Researcher: How does a helical minibinder grip a surface where greasy side chains lie beside glycines and polar groups? The target is an outer membrane beta-barrel protein from Helicobacter.

Target sequence: MKKLSLSLLFAAGFAMSTQAASIMGFEISPEFGLGAGQTKQTISSADTNFKDYSVFGRIWLGAFDFVVAPQIKYDFNSYSNSDDNYRNLQYGVSAGYNIGLFVARLTPYVGVNYSSFNKFYKDTTAYNAGLKLKFDLIPISLGVLYTYQKPENEGTKQEVKMQSIQALLGVHF

Starting binder: DDFDDDDDDDDNDEVIEMVENFLDLAEELLEAMVKKLEEENPDDPEVKAKIKAMREIFKIFKELIIGLVKDFLANN

This is the structural model for those sequences.
Amino acid sequence: MKKLSLSLLFAAGFAMSTQAASIMGFEISPEFGLGAGQTKQTISSADTNFKDYSVFGRIWLGAFDFVVAPQIKYDFNSYSNSDDNYRNLQYGVSAGYNIGLFVARLTPYVGVNYSSFNKFYKDTTAYNAGLKLKFDLIPISLGVLYTYQKPENEGTKQEVKMQSIQALLGVHF
Amino acid sequence: DDFDDDDDDDDNDEVIEMVENFLDLAEELLEAMVKKLEEENPDDPEVKAKIKAMREIFKIFKELIIGLVKDFLANN
């Protein structure tokens, strides 16, 4: 079951990636993936670190070398005391620029998201900056993502600075 | 104990290991797809050259990601 599902994912991703819409400099490239990294929360110079795993999806829409991507990301933030674990949903848009390499494209990008939490924090705006490497011959992308947000804690009414850094692994269809 | 300096160093090491393991998984996925590409194009020297370049670029970018994560953890 697990091996069969992975094979189907690889085959679908490979086929879609090799035949992604490429019409006179236009591009449509859906991407789904996973992330792993850290979120650091800062309150009055005191830092608290969370392991940050995520799943994400985005659709890259390009004209020439400029791209935009509506996006969604769901983060699972874990602490040593599991009572402090929380989840964070972000959705919005990134914009970037494709830089062609020999067998890959490098895409620096920035974005803005609406951000909501399952507990502890009020909704806020999150800003992201990232770097994506997408291979031309296989449907894999690799990336790094930085996210900044300052949600208000619901209980204390104080803003908490949250900075995240994550490695991303994406599959393009 | 979650806020001690010793805990901070352990937390950073855990995150770095987590990211390295995640990137090792990504590398395994790359190699699986590269192997399939080689099997579908067994005697094509252009494909072989591109695969070599893909492996090299992947390694460089993996090291870049690890370096950026380490730098972020050391400065924040």

Modeller: Two binder helices lie across the barrel's strands and nearby loops. Every structure and outcome here is a computed prediction, with no laboratory measurement behind it. Each candidate makes substitutions in the template, meaning the best binder so far, and is compared with it.

Researcher: What do F58W and F61V do together?

Modeller: Predicted binding is much weaker. W58 keeps its contacts with target F135 and L142, but V61 loses target L106, L131 and G143. Valine probably underfills this hydrophobic patch, though tryptophan may share the blame.

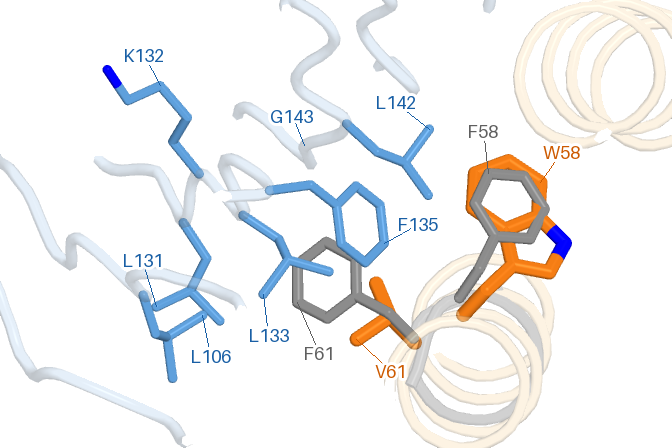
F61V and F58W near target L106, L131, F135 and L142, with old side chains gray, new ones orange and target residues blue. Each close-up shows one of several predicted models, with close polar atoms joined by dashes; the text goes by what most predictions agree on, which may be fewer bonds.

Researcher: And V15Y with M54F?

Modeller: The pair is computed to be unfavorable. Y15 adds a hydrogen bond to target N49's backbone, while F54 trades target L137 for D136, and binder L30 loses target F135 and I138. The added bulk may disturb neighboring packing.

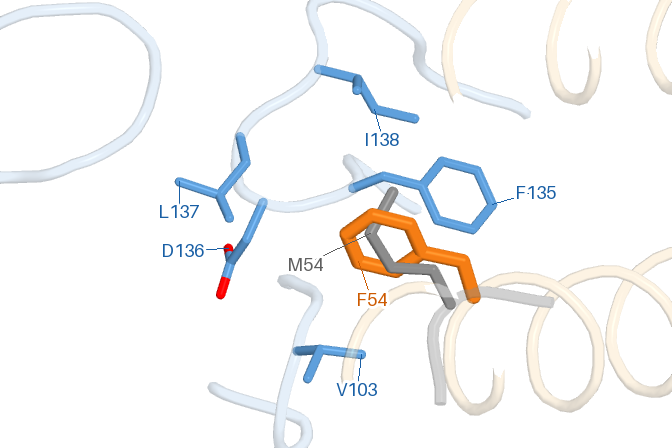
M54F beside target V103, F135, D136, L137 and I138.

Researcher: What about A49I with F72W?

Modeller: They are predicted to boost binding, and both enter the template. I49 reaches target loop residue F102, where alanine has no steady contact. W72 keeps target Y146, Q163 and I165 as partners. Extra surface at either end of the second helix could account for the gain.

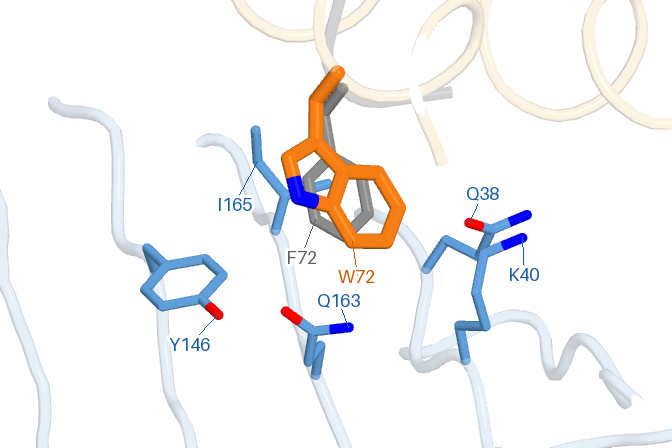
F72W with target Y146, Q163 and I165.

Researcher: How do D11L and M54I fare?

Modeller: Predicted binding is stronger, so both are kept. L11 rests against target N49, whereas aspartate lacks a steady partner. I54 touches target V103, F135 and L137, as methionine does. The new contact or the stiffer hydrophobic side chain might be responsible.

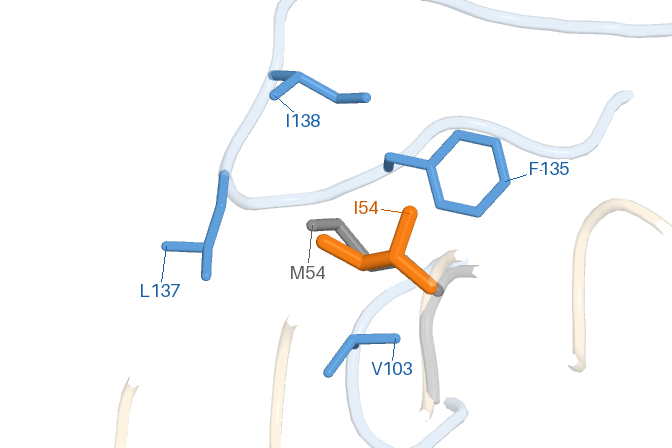
M54I among target V103, F135, L137 and I138.

Researcher: What happens with F22E?

Modeller: It is computed to be favorable and joins the template. Phenylalanine lies across target L34 to A36 and A167 to L169. Glutamate covers less, but hydrogen-bonds to the backbone of target G35 and A36, and binder V15 and V19 gain contacts. Those bonds could offset the cost of placing a charge here, while removing the ring may let the helix settle.

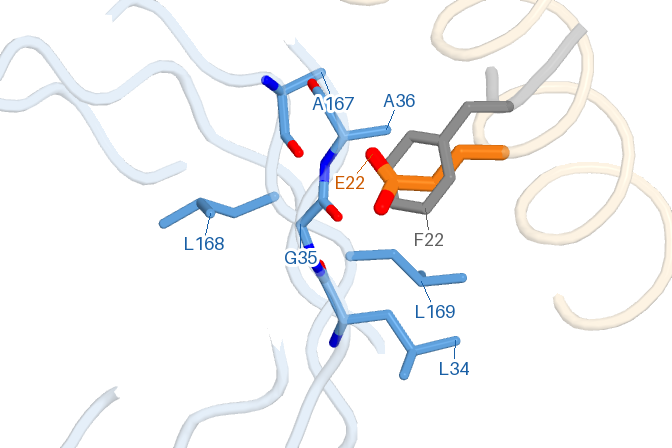
F22E against target G35, A36 and L169.

Researcher: And V15T?

Modeller: This substitution is predicted to diminish binding. Threonine retains target G37 and Q38 and adds a hydrogen bond to Q38, but binder L11 loses target N49 and K51. The bond apparently fails to repay the lost packing and the cost of stripping water from a hydroxyl.

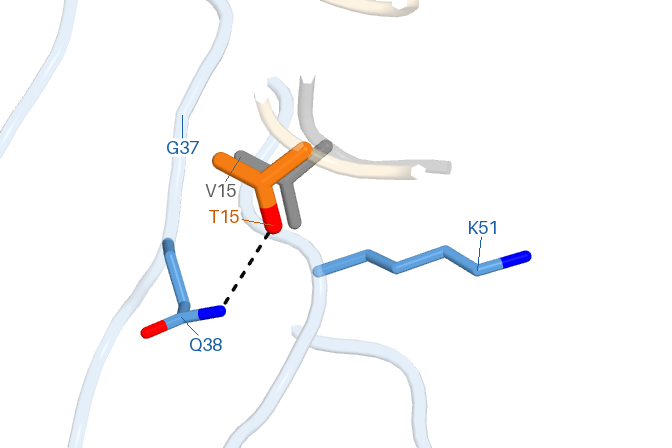
V15T near target G37, Q38 and K51.

Researcher: What does E22L do?

Modeller: Predicted binding is about the same, so E22 stays. Leucine gives up the backbone hydrogen bonds and regains phenylalanine's broader contacts. Those bonds therefore seem dispensable, and the earlier gain may owe more to shedding the bulky ring.

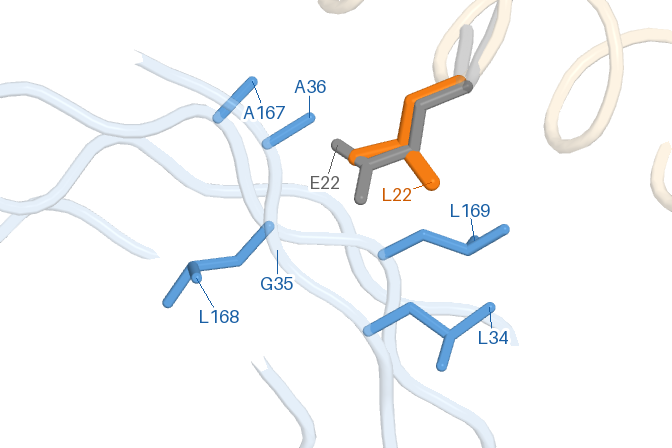
E22L with target L34 to A36 and A167 to L169.

Researcher: How about E14N with F61Y?

Modeller: Together they are computed to be strongly unfavorable. N14 loses the salt bridge to target K51. Y61 hydrogen-bonds to the backbone of target L131 and L142, but no longer reaches L106. Either the missing charge or a hydroxyl in a greasy patch could be costly.

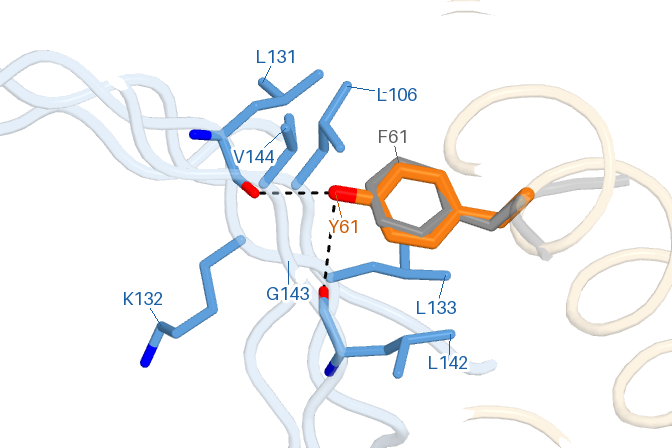
F61Y among target L106, L131, L133 and L142.

Researcher: And E22L combined with K36Q?

Modeller: There is little predicted change, and the template stands. Leucine again exchanges hydrogen bonds for wider packing, while binder position 36 has no steady target contact either way.

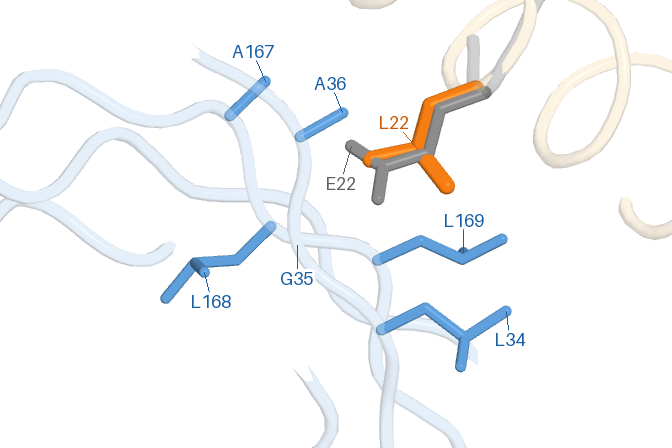
E22L beside target L34, G35, A36 and L169.

Researcher: What comes of D8Q with M33S?

Modeller: The pair is computed to be roughly neutral and is not kept. Binder position 8 only grazes target N49, before and after. S33 keeps target I138 but loses P139 and I140, suggesting that methionine's extra reach contributes little.

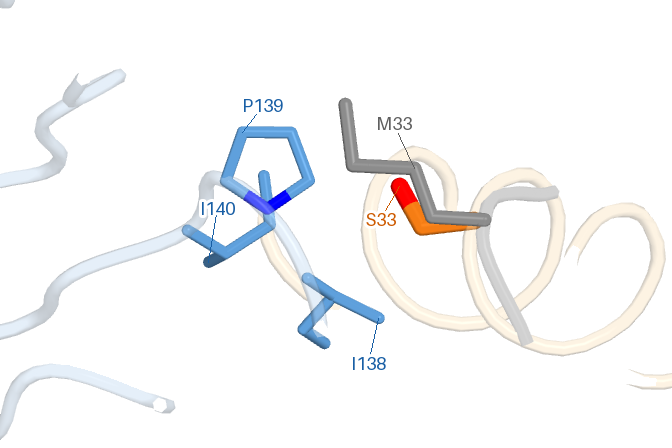
M33S near target I138, P139 and I140.

Researcher: And D8Q with A53G?

Modeller: Predicted binding holds about level, leaving the template as it is. Q8 hydrogen-bonds to target N49 here, while G53 loses most of alanine's contact with target F102 and V103. The effects may cancel, or both may be small.

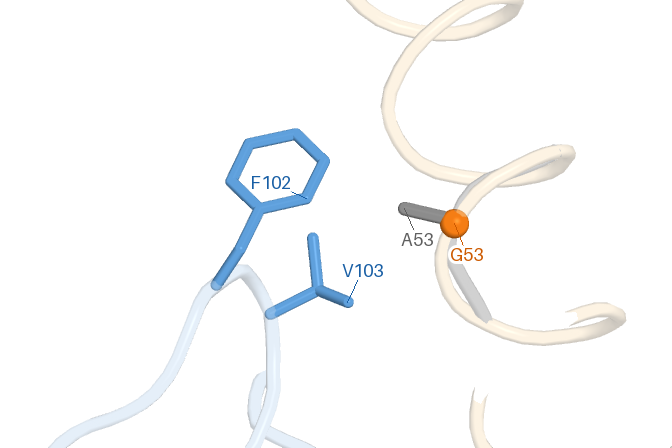
A53G beside target F102 and V103, with the old binder overlaid on the new pose.

Researcher: What about K36Q alone?

Modeller: It leaves predicted binding essentially unchanged and is not adopted. Neither side chain steadily touches the target, which probably explains the indifference.

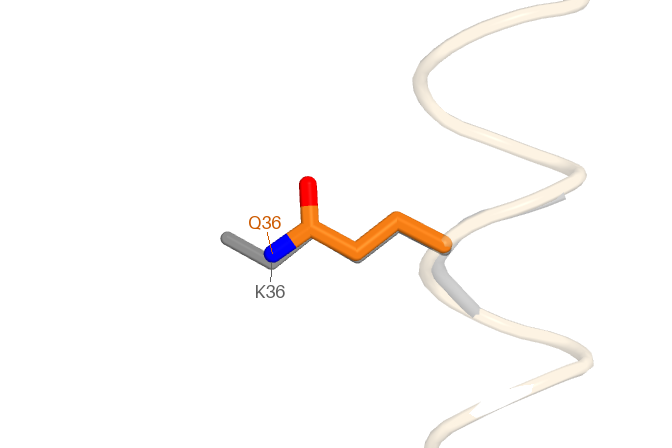
K36Q, with no target residue near enough to draw.

Researcher: How do E14D and L29S fare?

Modeller: Predicted binding is weaker. D14 preserves the salt bridge to target K51, and S29 loses only a glancing contact with target L169. The contacts don't readily explain this, although both new residues generally favor helices less than those they replace.

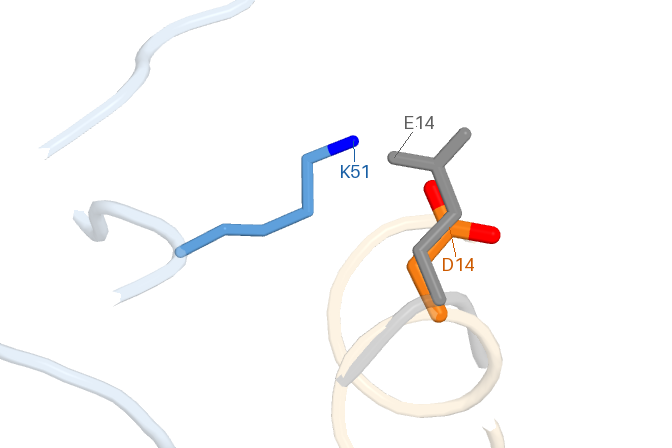
E14D with target K51.

Researcher: What does V15K do?

Modeller: It is predicted to diminish binding sharply. Valine sits against target G37 and Q38, but the lysine candidate cannot be placed reliably, so its contacts are unknown. A long, charged side chain may simply not fit.

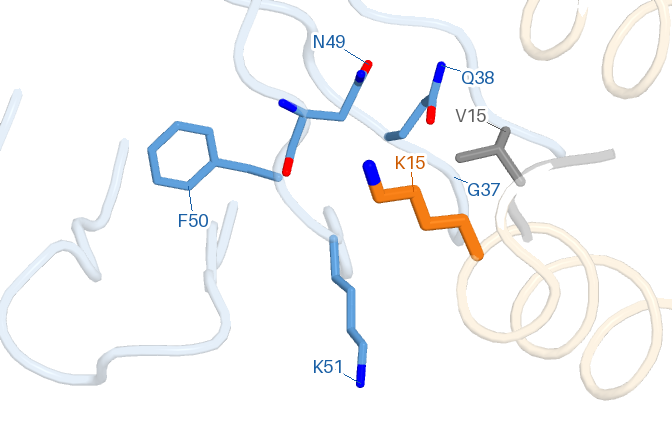
V15K with target G37, Q38, N49 and K51.

Researcher: And A26Q?

Modeller: Predicted binding is far weaker. Alanine touches target L169. Glutamine also reaches target I140 and hydrogen-bonds to the backbone of S141 and G170, but binder L25 loses target L169. The larger side chain plausibly wedges apart surfaces that alanine lets meet.

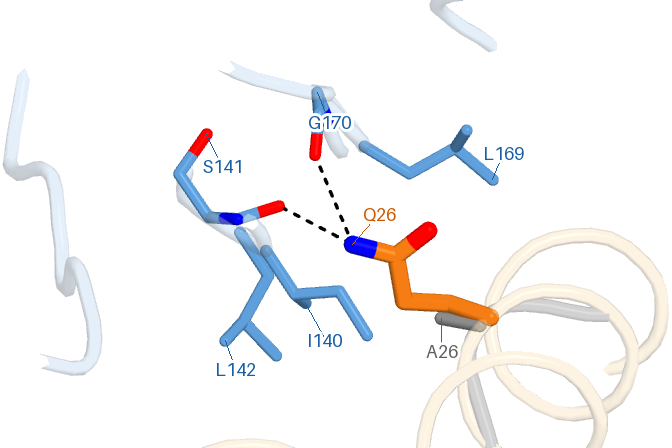
A26Q among target I140, S141, L169 and G170.

Researcher: What about E14Q with L73Q?

Modeller: This candidate is computed to be about neutral, and neither substitution is kept. Q14 replaces the salt bridge to target K51 with a hydrogen bond, and Q73 hydrogen-bonds to target Q38, which leucine simply touches. Binder L11 and N12 also gain contacts, so the salt bridge appears replaceable, at least in this combination.

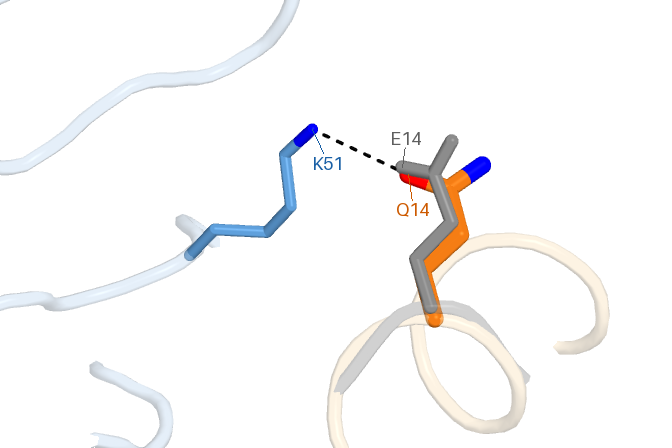
E14Q beside target K51.

Researcher: What happens with M18Y?

Modeller: It is computed to be highly unfavorable. Methionine nestles against target A36, K51 and Y53. Tyrosine hydrogen-bonds to K51 but loses the other two, suggesting that a rigid ring cannot follow this surface as a flexible chain can.

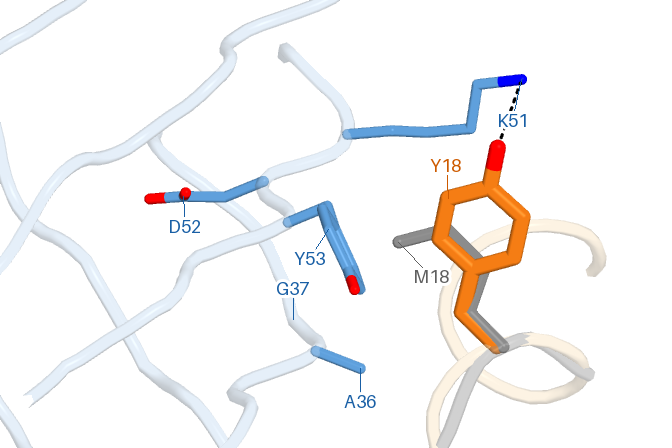
M18Y near target A36, K51 and Y53.

Researcher: And M33F with F58Y?

Modeller: Predicted binding scarcely moves, so the template remains. F33 keeps methionine's contacts with target I138, P139 and I140. Y58 retains target L142 but loses F135, a loss that seems tolerable in this pair.

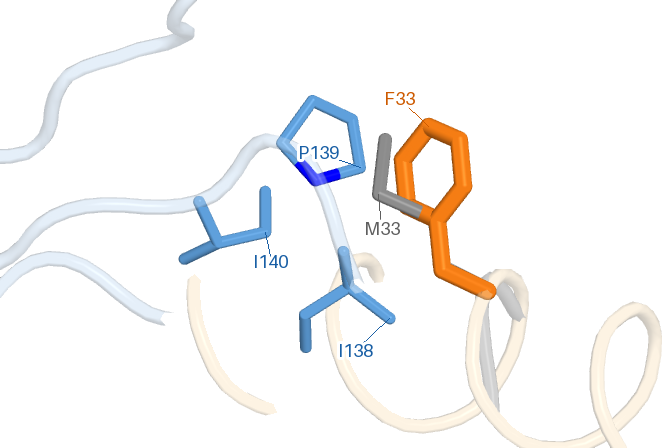
M33F against target I138, P139 and I140.

Researcher: Which design is best overall?

Modeller: The template carrying D11L, F22E, A49I, M54I and F72W. Its predicted binding is much stronger than the starting binder's, and its interface is modelled with confidence.

Final sequence: DDFDDDDDDDLNDEVIEMVENELDLAEELLEAMVKKLEEENPDDPEVKIKIKAIREIFKIFKELIIGLVKDWLANN

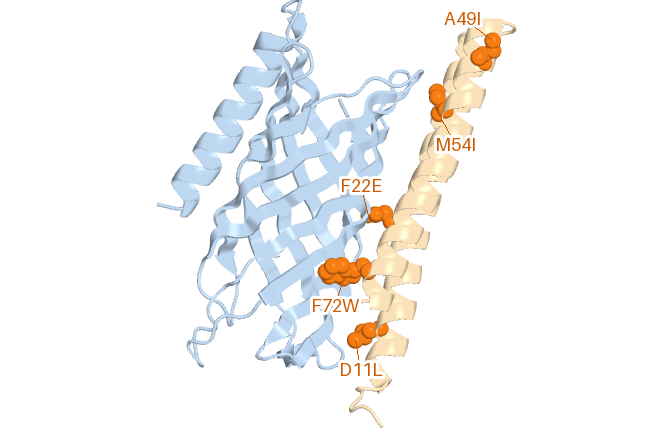
The final complex, with the target pale blue, the binder pale orange and side chains differing from the start as orange spheres.

Researcher: So what does this target want from a binder?

Modeller: The predictions favor hydrophobic coverage along the second helix. Binder I49 and I54 meet the target's loops, aromatics at 58 and 61 cover its greasy strands, and binder W72 lies by target Y146. These preferences come from paired substitutions, so individual credit is uncertain.

On the binder's first helix, they favor close fit: valine at 15, flexible methionine at 18, glutamate or leucine over phenylalanine at 22, and small alanine at 26. Binder L11 adds packing, and glutamate or glutamine at 14 can engage target K51. Binder positions 8, 33 and 36 look permissive.

They argue against threonine or lysine at 15, tyrosine at 18 and glutamine at 26, and suggest caution in replacing binder F61. Above all, they discourage gaining a hydrogen bond at the expense of snug packing.